Substitutions in a nanobody against a VapC family toxin

The target is a type II toxin-antitoxin system VapC family toxin from Phyllobacteriaceae: MIVDASAIVAFVMKEEGSGIYEPYLFSDTVPLFISAVNWWEVHARITRHDKPDVTRSLQFFQRGTRLKFVAVDKDQTNMAIEAFRRFGKGHHPAKLNLGDCFAYALAKVRNEPLLFKGNDFHHTDVRAAL

The starting nanobody, numbered sequentially along its chain: QLQLVETGGGLVKPGGSLRLSCVVSGFNLRYYAMAWVRQAPGKELEWVSSILAAAGLIYYEDSVKGRFTISTDNAKNTLYLQMSSLKPEDTAVYYCARAFPARARDPEFFDHWGQGTQVTVSS

This is the structural model for those sequences.
């Protein structure tokens, strides 16, 4: 399973209803992977928010999760380039940004479902985990 | 205004049963993790059980597994703790709390608390 930054940020920010992501984020049986780009994006969002309770929630997530980081390679980069051409902001109703394109790319390259918040990826051919 | 109000505490003999209730107002408990936490005289706060109804998550502290059952009635916005096979060691003030995330055990992750209800297990 691949995770987008949106699902992790929603959980760490304690957004109402984000508890539905908790079984997937802390699974002991289904391996969870994130693109290095999306992991950077999570930290950028938390740093901009700059609240101690959010920092504690991120630390709790990091200690409890089996999240595995995936470095960006050429196949993912080429897939992300194509994803932007097809679904990118200004080109398509999905309006994928940079981070979204790399989350899409990792899910497609690995043929795995994507865990995300919101509607952007529903306009693409990526398989939803939730 | 957020309010959590516990009821159902009392004096019970060893081996007896009690049901604690926590009536919640100001939010829909279905979408938030809810916890029972207890404090025995002179002891620190001890997490007992948690539930997140919308996600189907339920957790118990090891010493209460098989004796205590956490549940919700979402229509009444009420959290329950059914306690059975009670022991003198279960004597404590029991608090209802809102938690985030549901798997958290440390009270620093509990942002709203009830007033507590006393449970005394004694001959």

All structures and binding outcomes here come from computation, and none has been measured.

The first mutant carries Tyr31→Asp in the nanobody's CDR1, and it ranks far worse than the starting design. Tyr31 only grazes target Gly17, yet with aspartate in its place the model cannot settle on a bound arrangement. So light a contact hardly explains the loss, although repulsion between the new carboxylate and nearby target Glu16 is one possibility. The starting design remains the current lead.

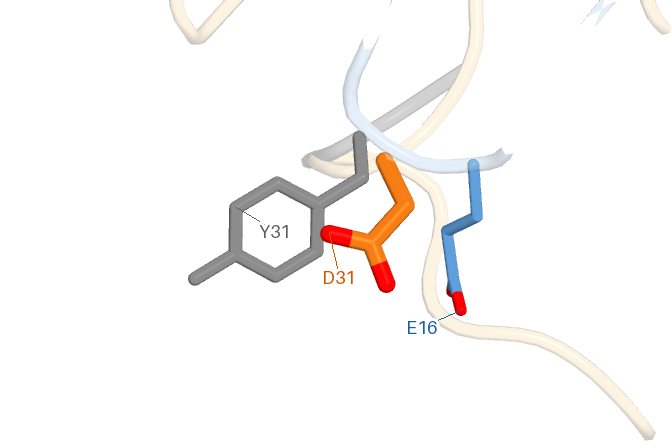
Tyr31→Asp is laid onto the starting pose near target Glu16, with the old side chain in gray, the new one in orange and the target's residues in blue. Only one of the repeated predictions is pictured each time, with dashes for its possible hydrogen bonds; the text follows the consensus of the predictions, so the two can differ.

Next, Tyr31→Asn and Tyr32→Met in CDR1 are combined with Ala102→Arg in CDR3, and the predicted effect is strongly negative. In the current lead, Tyr31 brushes target Gly17, Tyr32 rests on target Glu16, and the backbone of Ala102 hydrogen-bonds to target Glu22. The mutant has no reliable placement, so its contacts cannot be read. A long arginine may be hard to fit where the backbone comes so close to the target, but any of the three substitutions could be responsible, and none is kept.

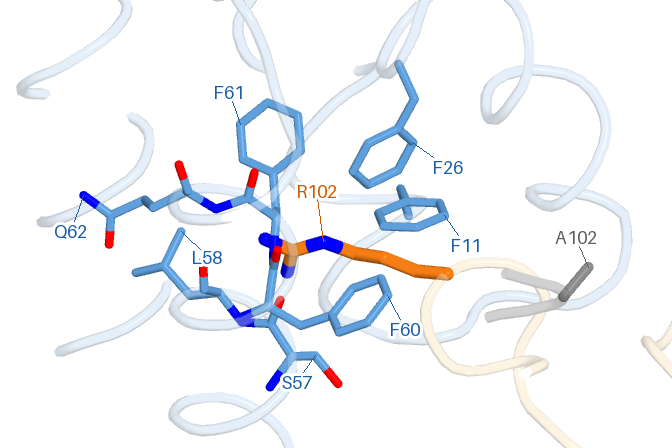
Ala102→Arg is overlaid on the starting pose, among target residues including Phe11, Phe26, Phe60 and Phe61.

Pro101→Ser, in CDR3, is predicted to boost binding greatly. The proline lies against target Phe11, Glu22 and Phe60. Serine keeps the Phe60 contact and hydrogen-bonds to Glu22, something proline has no donor for. CDR1 also engages differently: Tyr31 gains a backbone-to-backbone hydrogen bond with target Gly19, and Tyr32 leaves target Glu16 to lie against target Lys14 and bond to its backbone. The nanobody's Arg103 gives up a backbone hydrogen bond to Glu22. The gain could come from the new hydroxyl, or from removing a rigid ring and letting the loops settle. This mutant becomes the current lead.

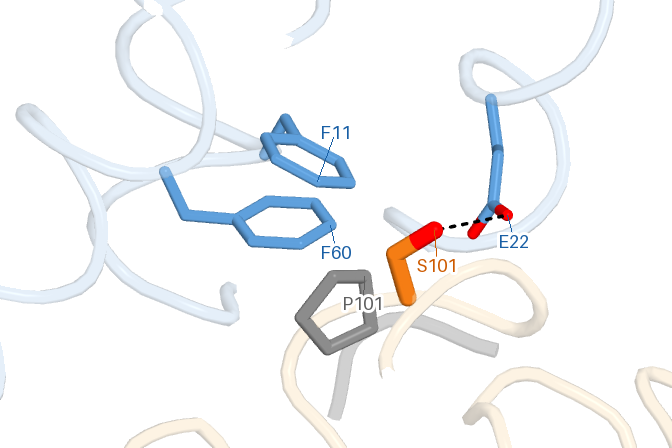
Pro101→Ser is shown with target Phe11, Glu22 and Phe60.

Tyr31→Asp is now made on the Ser101 background, where it ranks about the same as the current lead. Aspartate preserves the contact with target Gly17 and the backbone bond to Gly19, while losing target Ile20 and sitting close to the like charge of Glu16. A main-chain bond needs no particular side chain, which may be why a substitution so costly in the starting design is tolerated here. Tyr31 stays.

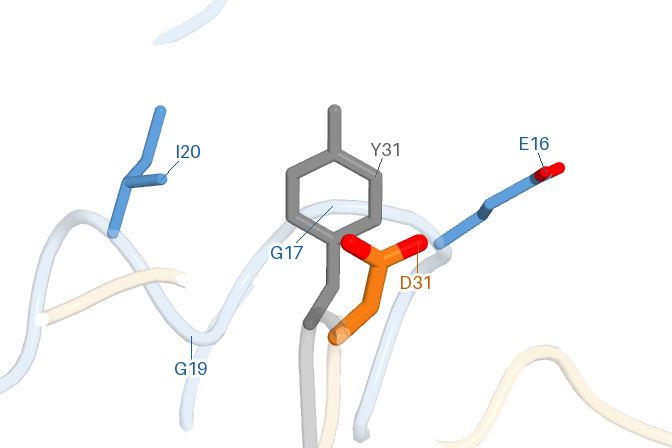
Tyr31→Asp is shown beside target Glu16, Gly17, Gly19 and Ile20.

With Asp111→Glu, toward the end of CDR3, the modelled interaction is essentially unchanged in strength. Aspartate scarcely reaches target Lys14 and Asp53, whereas glutamate, one methylene longer, lies against Lys14 and forms a salt bridge with it. However, the nanobody's Phe100 loses its backbone hydrogen bond to that lysine, and its Arg98 now brings a positive charge close by. These changes plausibly cancel, and the substitution is not adopted.

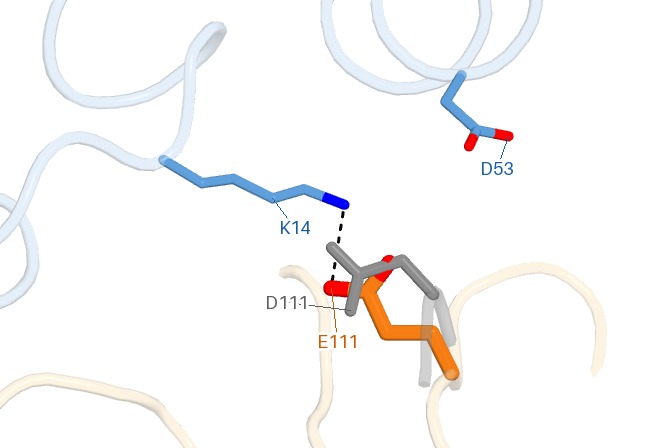
Asp111→Glu appears with target Lys14 and Asp53.

At the same position, Asp111→Tyr ranks worse. The ring makes only glancing contact with target Lys14, the faint contact with target Asp53 goes, and the nanobody's Tyr31 comes off target Ile20. The likely problem is that tyrosine removes a negative charge near a lysine and adds bulk that finds no surface to cover. The current lead is unchanged.

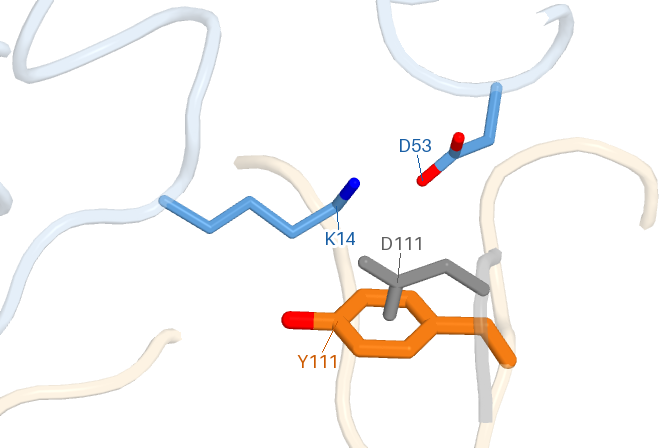
Asp111→Tyr is drawn alongside target Lys14 and Asp53.

Ser101→Phe in CDR3 is predicted to diminish binding. The serine's hydrogen bond to target Glu22 and its contact with Phe60 give way to a ring lying against target Glu22, Phe26 and Gly64, and the nanobody shifts on the surface. In CDR2, Ala55 and Leu57 pick up target Gly19 and Pro23, respectively. Tyr31 moves onto target Glu16, losing Gly17, Ile20 and its backbone bond to Gly19. The ring seems to find room only by pulling CDR1 out of register, and serine is retained.

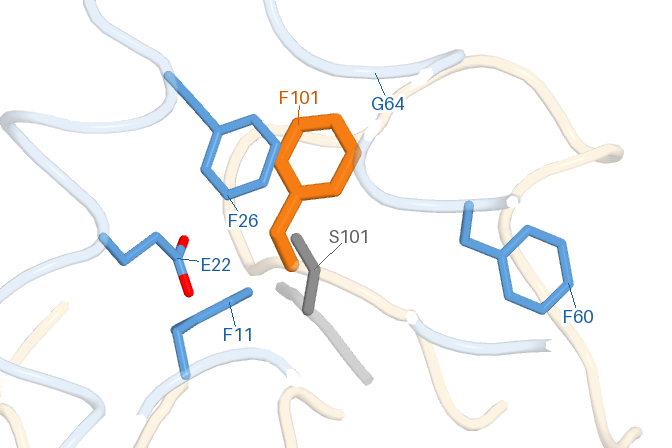
Ser101→Phe is shown among target Phe11, Glu22, Phe26, Phe60 and Gly64.

In CDR2, Leu52→Phe makes the nanobody far less likely to bind, by the model. Leucine sits against both Gly19 and Glu22 of a target helix, while phenylalanine keeps only Gly19. The nanobody's Tyr31 again loses its backbone bond to target Gly19 and its contact with Ile20. In this background the rigid ring may fit the helix less well than a branched aliphatic side chain, disturbing the neighbouring loop as a result. Leu52 stays.

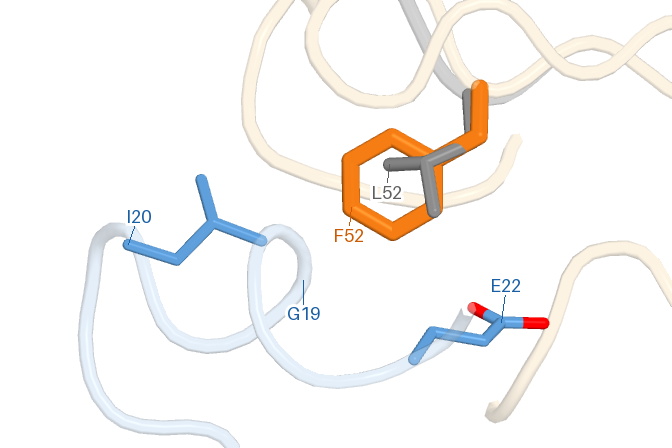
Leu52→Phe is shown against target Gly19, Ile20 and Glu22.

A mutant combining Leu52→Tyr in CDR2 with Arg103→Tyr and Phe109→Trp in CDR3 has a roughly neutral predicted effect. Tyr52 keeps both of leucine's partners, target Gly19 and Glu22. Arg103 lies along target Phe26, hydrogen-bonds to its backbone and forms a salt bridge with target Asp28; tyrosine gives up the polar links and covers Glu22, Pro23 and Phe26. Where Phe109 contacts target Phe60, tryptophan also reaches target Arg56, Gln59 and Arg63.

Elsewhere, the nanobody's Ala55 and Leu57 gain target Gly19 and Pro23, and its Glu108 forms a salt bridge with Arg56, but its Tyr31 loses hold of target Gly17, Gly19 and Ile20. Broader packing appears to offset the lost bonds without improving on them, and the current lead stands.

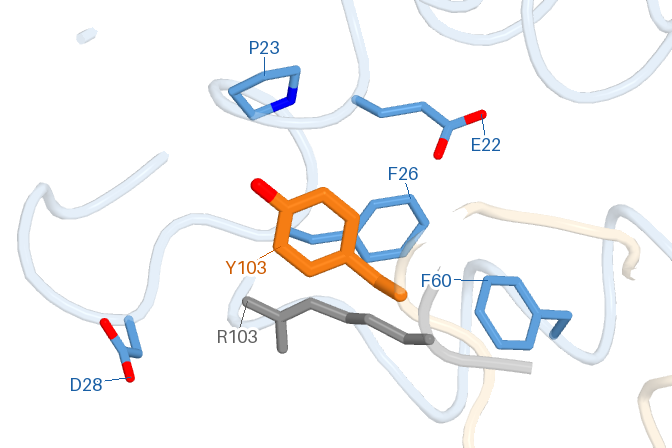
Arg103→Tyr is shown with target Glu22, Pro23, Phe26, Asp28 and Phe60.

When Tyr32→Asn in CDR1 is joined by Phe100→Gln and Ser101→Met in CDR3, the design ranks far worse. In the current lead, Tyr32 rests on target Lys14 and hydrogen-bonds to the backbone of Lys14 and Glu15. Phe100 bonds to Lys14 through its own backbone and nestles among target Lys14, Arg56, Ser57 and Phe60, while Ser101 bonds to target Glu22. The model finds no convincing complex for the mutant. Losing two aromatic rings while enlarging residue 101 probably undoes too much at once, though the shares cannot be separated. All three substitutions are dropped.

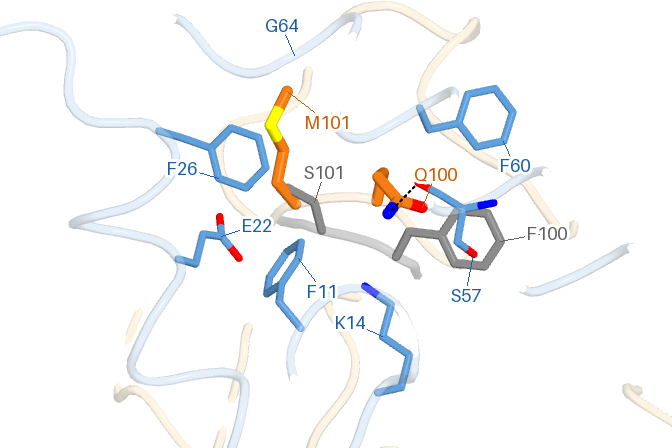
Phe100→Gln and Ser101→Met appear with target residues including Lys14, Glu22, Ser57 and Phe60.

With Arg103→Tyr alone, the modelled interaction gets weaker. Tyrosine lies against target Glu22 and Phe26, but the salt bridge to Asp28 and the hydrogen bond to the Phe26 backbone are gone. The nanobody's Leu57 gains target Pro23, and its Tyr31 loses target Ile20. Arginine's polar contacts thus seem worth more than the ring's packing, and Tyr52, Trp109 or both may have compensated in the earlier combination. Arg103 is kept.

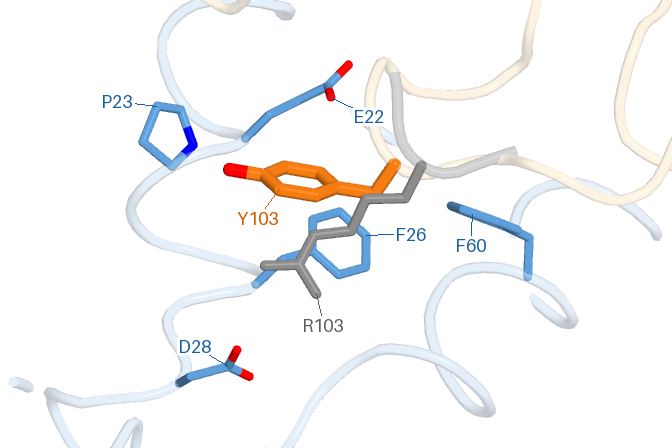
Arg103→Tyr is drawn among target Glu22, Pro23, Phe26, Asp28 and Phe60.

Phe100→Glu in CDR3 is predicted to diminish binding sharply. Glutamate forms salt bridges with target Lys14 and Arg56, hydrogen-bonds to Ser57, and still touches Ser57 and Phe60. The nanobody's Asp111 also pairs with Lys14, and its Phe109 reaches Arg56. Lost are the ring's packing against Lys14 and Arg56, and the hydrogen bonds those two target residues make with the backbone of nanobody residues 100 and 108, respectively.

A carboxylate pays heavily to shed its water, and the new salt bridges may not repay that cost. Lysine and arginine also have long hydrocarbon stems that suit an aromatic neighbour, so a basic patch does not always call for an acid. Phe100 stays.

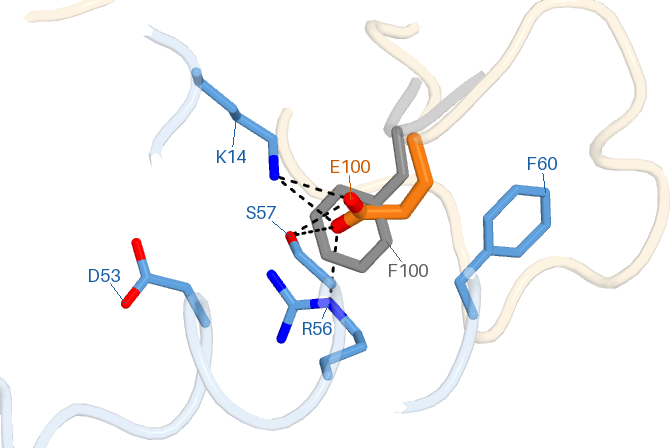
Phe100→Glu is shown with target Lys14, Asp53, Arg56, Ser57 and Phe60.

For Ala102→Pro, also in CDR3, the predicted effect is large and negative. Alanine's backbone hydrogen-bonds to target Glu22, and with proline the model has no dependable bound position. Proline lacks the amide hydrogen that a carboxylate would accept, and it restricts the shape of the loop. Either could account for the result, and alanine is retained.

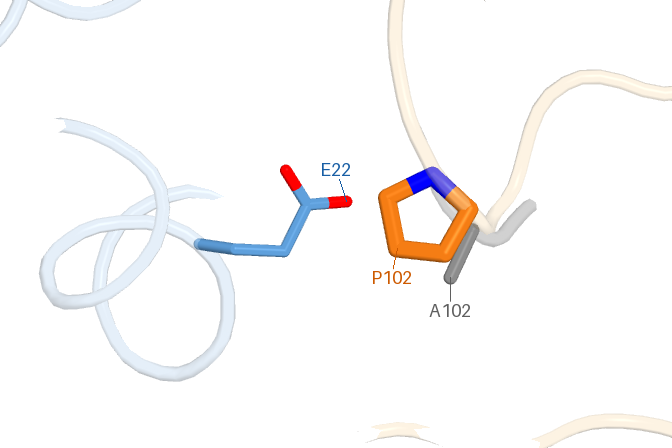
Ala102→Pro is shown next to target Glu22.

Tyr32→His, Leu52→Thr and Arg98→Glu, one in each CDR, together rank far worse. Histidine only skims target Lys14 and loses tyrosine's hydrogen bonds to the backbone of Lys14 and Glu15. Threonine stays on target Gly19 and hydrogen-bonds to Glu22 where leucine lay against it. Residue 98 remains at the fringe of Lys14 despite its reversed charge. The nanobody's Leu57 and Ser101 gain packing against target Pro23 and Glu22, and its Asp111 pairs with target Arg56, but its Phe100 loses the backbone bond to Lys14. A looser grip around that lysine is a reasonable explanation, although no single substitution can be blamed. None is carried forward.

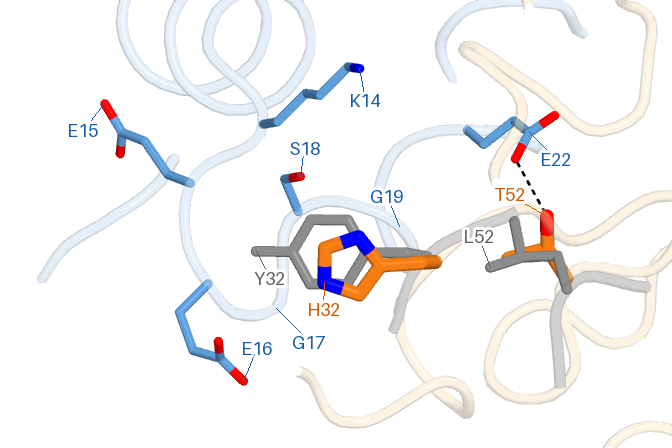
Tyr32→His and Leu52→Thr appear with the target stretch from Lys14 to Gly19 and with Glu22.

Ala104→Val in CDR3 makes the modelled interaction much weaker. Both side chains rest on target Phe60 and no other contact changes, so the contacts do not explain the loss. A β-branched residue may be too wide for this spot or may strain the loop. Ala104 stays.

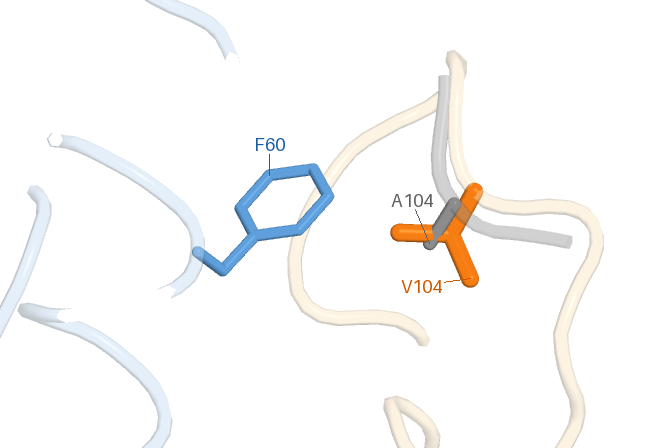
Ala104→Val is shown against target Phe60.

Arg30→Lys in CDR1, together with Ser101→Gly and Asp111→Glu in CDR3, gives a design that is more likely to bind, by the model. Residue 30 has no lasting contact with the target in either form. Glycine gives up serine's hydrogen bond and only brushes target Phe11, Glu22 and Phe60. Glu111 again lies against target Lys14 and forms a salt bridge, as the nanobody's Phe100 loses its backbone bond to that lysine.

Asp111→Glu was neutral alone, so the gain presumably involves one of the other substitutions or the combination; the contacts do not settle which. The serine hydroxyl is evidently dispensable here, which suggests that a small, unconstrained residue is what matters at 101. This mutant becomes the current lead, with all three substitutions.

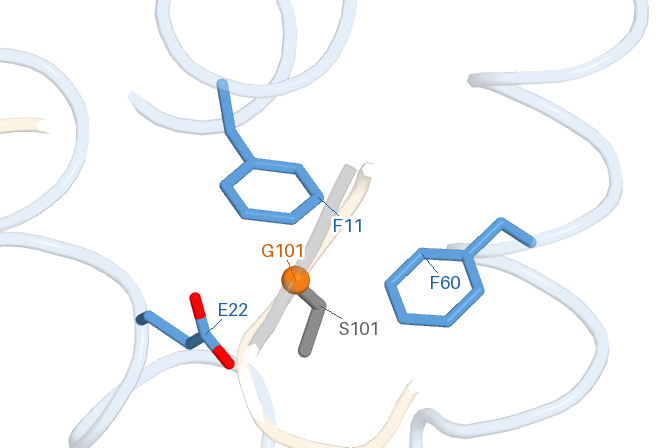
Ser101→Gly is shown with target Phe11, Glu22 and Phe60.

On this background, Leu57→Phe in CDR2 with Gly101→Phe and Glu111→Asp in CDR3 ranks far worse. Phe57 keeps leucine's contact with target Pro23 but loses Glu22, and the shorter Asp111 no longer reaches target Lys14. Where glycine made only light contact, Phe101 presses against target Glu22, Phe26 and Gly64, and the nanobody shifts. Its Phe100 gains target Phe11, its Tyr31 trades target Gly17 and Gly19 for packing and a hydrogen bond with Glu16, and its Tyr32 loses the bond to the Lys14 backbone. The resemblance to Ser101→Phe suggests that the ring at 101 contributes, though the other two substitutions may add to the loss. The current lead stands.

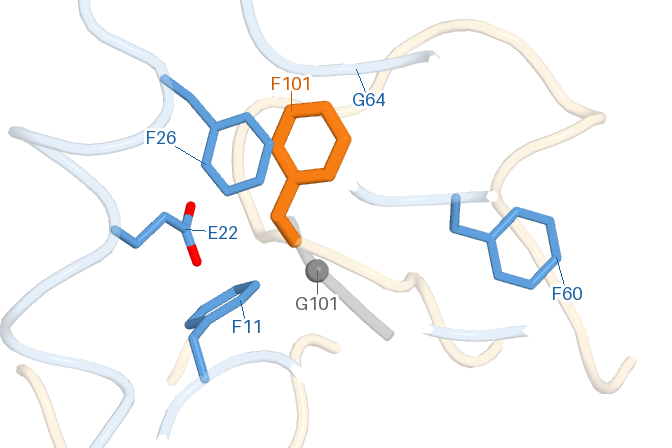
Gly101→Phe is drawn among target Phe11, Glu22, Phe26, Phe60 and Gly64.

Ala54→Ile in CDR2, combined with Gly101→Phe and Ala102→Ser in CDR3, is predicted to diminish binding greatly. Isoleucine turns a marginal contact with target Ile20 into proper packing, and Ser102 adds a side-chain hydrogen bond to target Glu22 while keeping the backbone one. Phe101 again lies against target Glu22, Phe26 and Gly64. The nanobody's Phe100 leaves target Arg56 and gains Phe11, Phe26 and Phe61, while its Ala104 comes off target Phe60. The added contacts apparently cannot make up for a rearranged CDR3. Phe101 is again a suspect, though it is not isolated here, and the mutant is set aside.

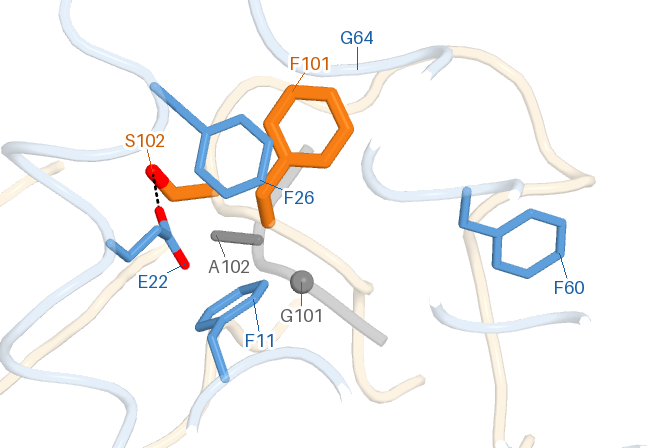
Gly101→Phe and Ala102→Ser are shown with target Phe11, Glu22, Phe26, Phe60 and Gly64.

The best design overall differs from the start by Arg30→Lys, Pro101→Gly (by way of serine) and Asp111→Glu. It ranks far better than the starting nanobody, and the model is confident in its interface.

Its sequence is: QLQLVETGGGLVKPGGSLRLSCVVSGFNLKYYAMAWVRQAPGKELEWVSSILAAAGLIYYEDSVKGRFTISTDNAKNTLYLQMSSLKPEDTAVYYCARAFGARARDPEFFEHWGQGTQVTVSS

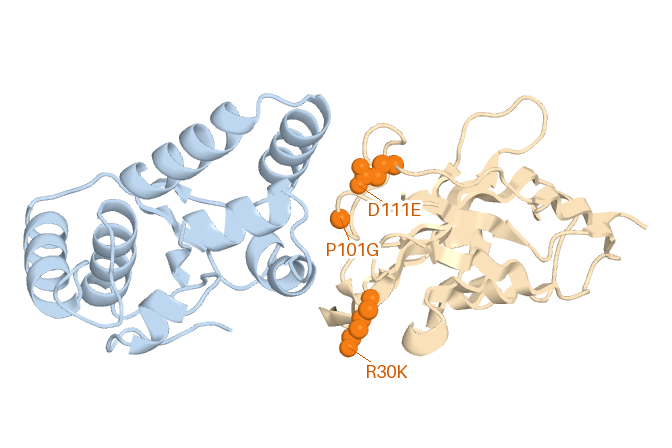
The whole final complex has the target in pale blue and the nanobody in pale orange, with side chains that differ from the start as orange spheres.

Against this target, the predictions favor an interface carried mainly by CDR3. They prefer phenylalanine at 100, lying among target Lys14, Arg56, Ser57 and Phe60, followed by glycine or serine at 101 and a free backbone amide at 102 for target Glu22. Arginine suits 103, where it reaches target Phe26 and Asp28, while a small alanine at 104 and an aromatic ring at 109 cover target Phe60. At 111, near target Lys14, either acid does better than tyrosine. Support comes from the nanobody's Tyr32 on Lys14, the backbone of its residue 31 bonded to target Gly19, and its leucines at 52 and 57 along the target helix bearing Gly19, Glu22 and Pro23.

The predictions disfavor proline at 101 or 102, a bulky ring at 101, valine at 104, phenylalanine at 52 and an acid in place of Phe100. Extra contacts, even salt bridges, are no assurance of better predicted binding when they come at the cost of existing aromatic packing or backbone hydrogen bonds.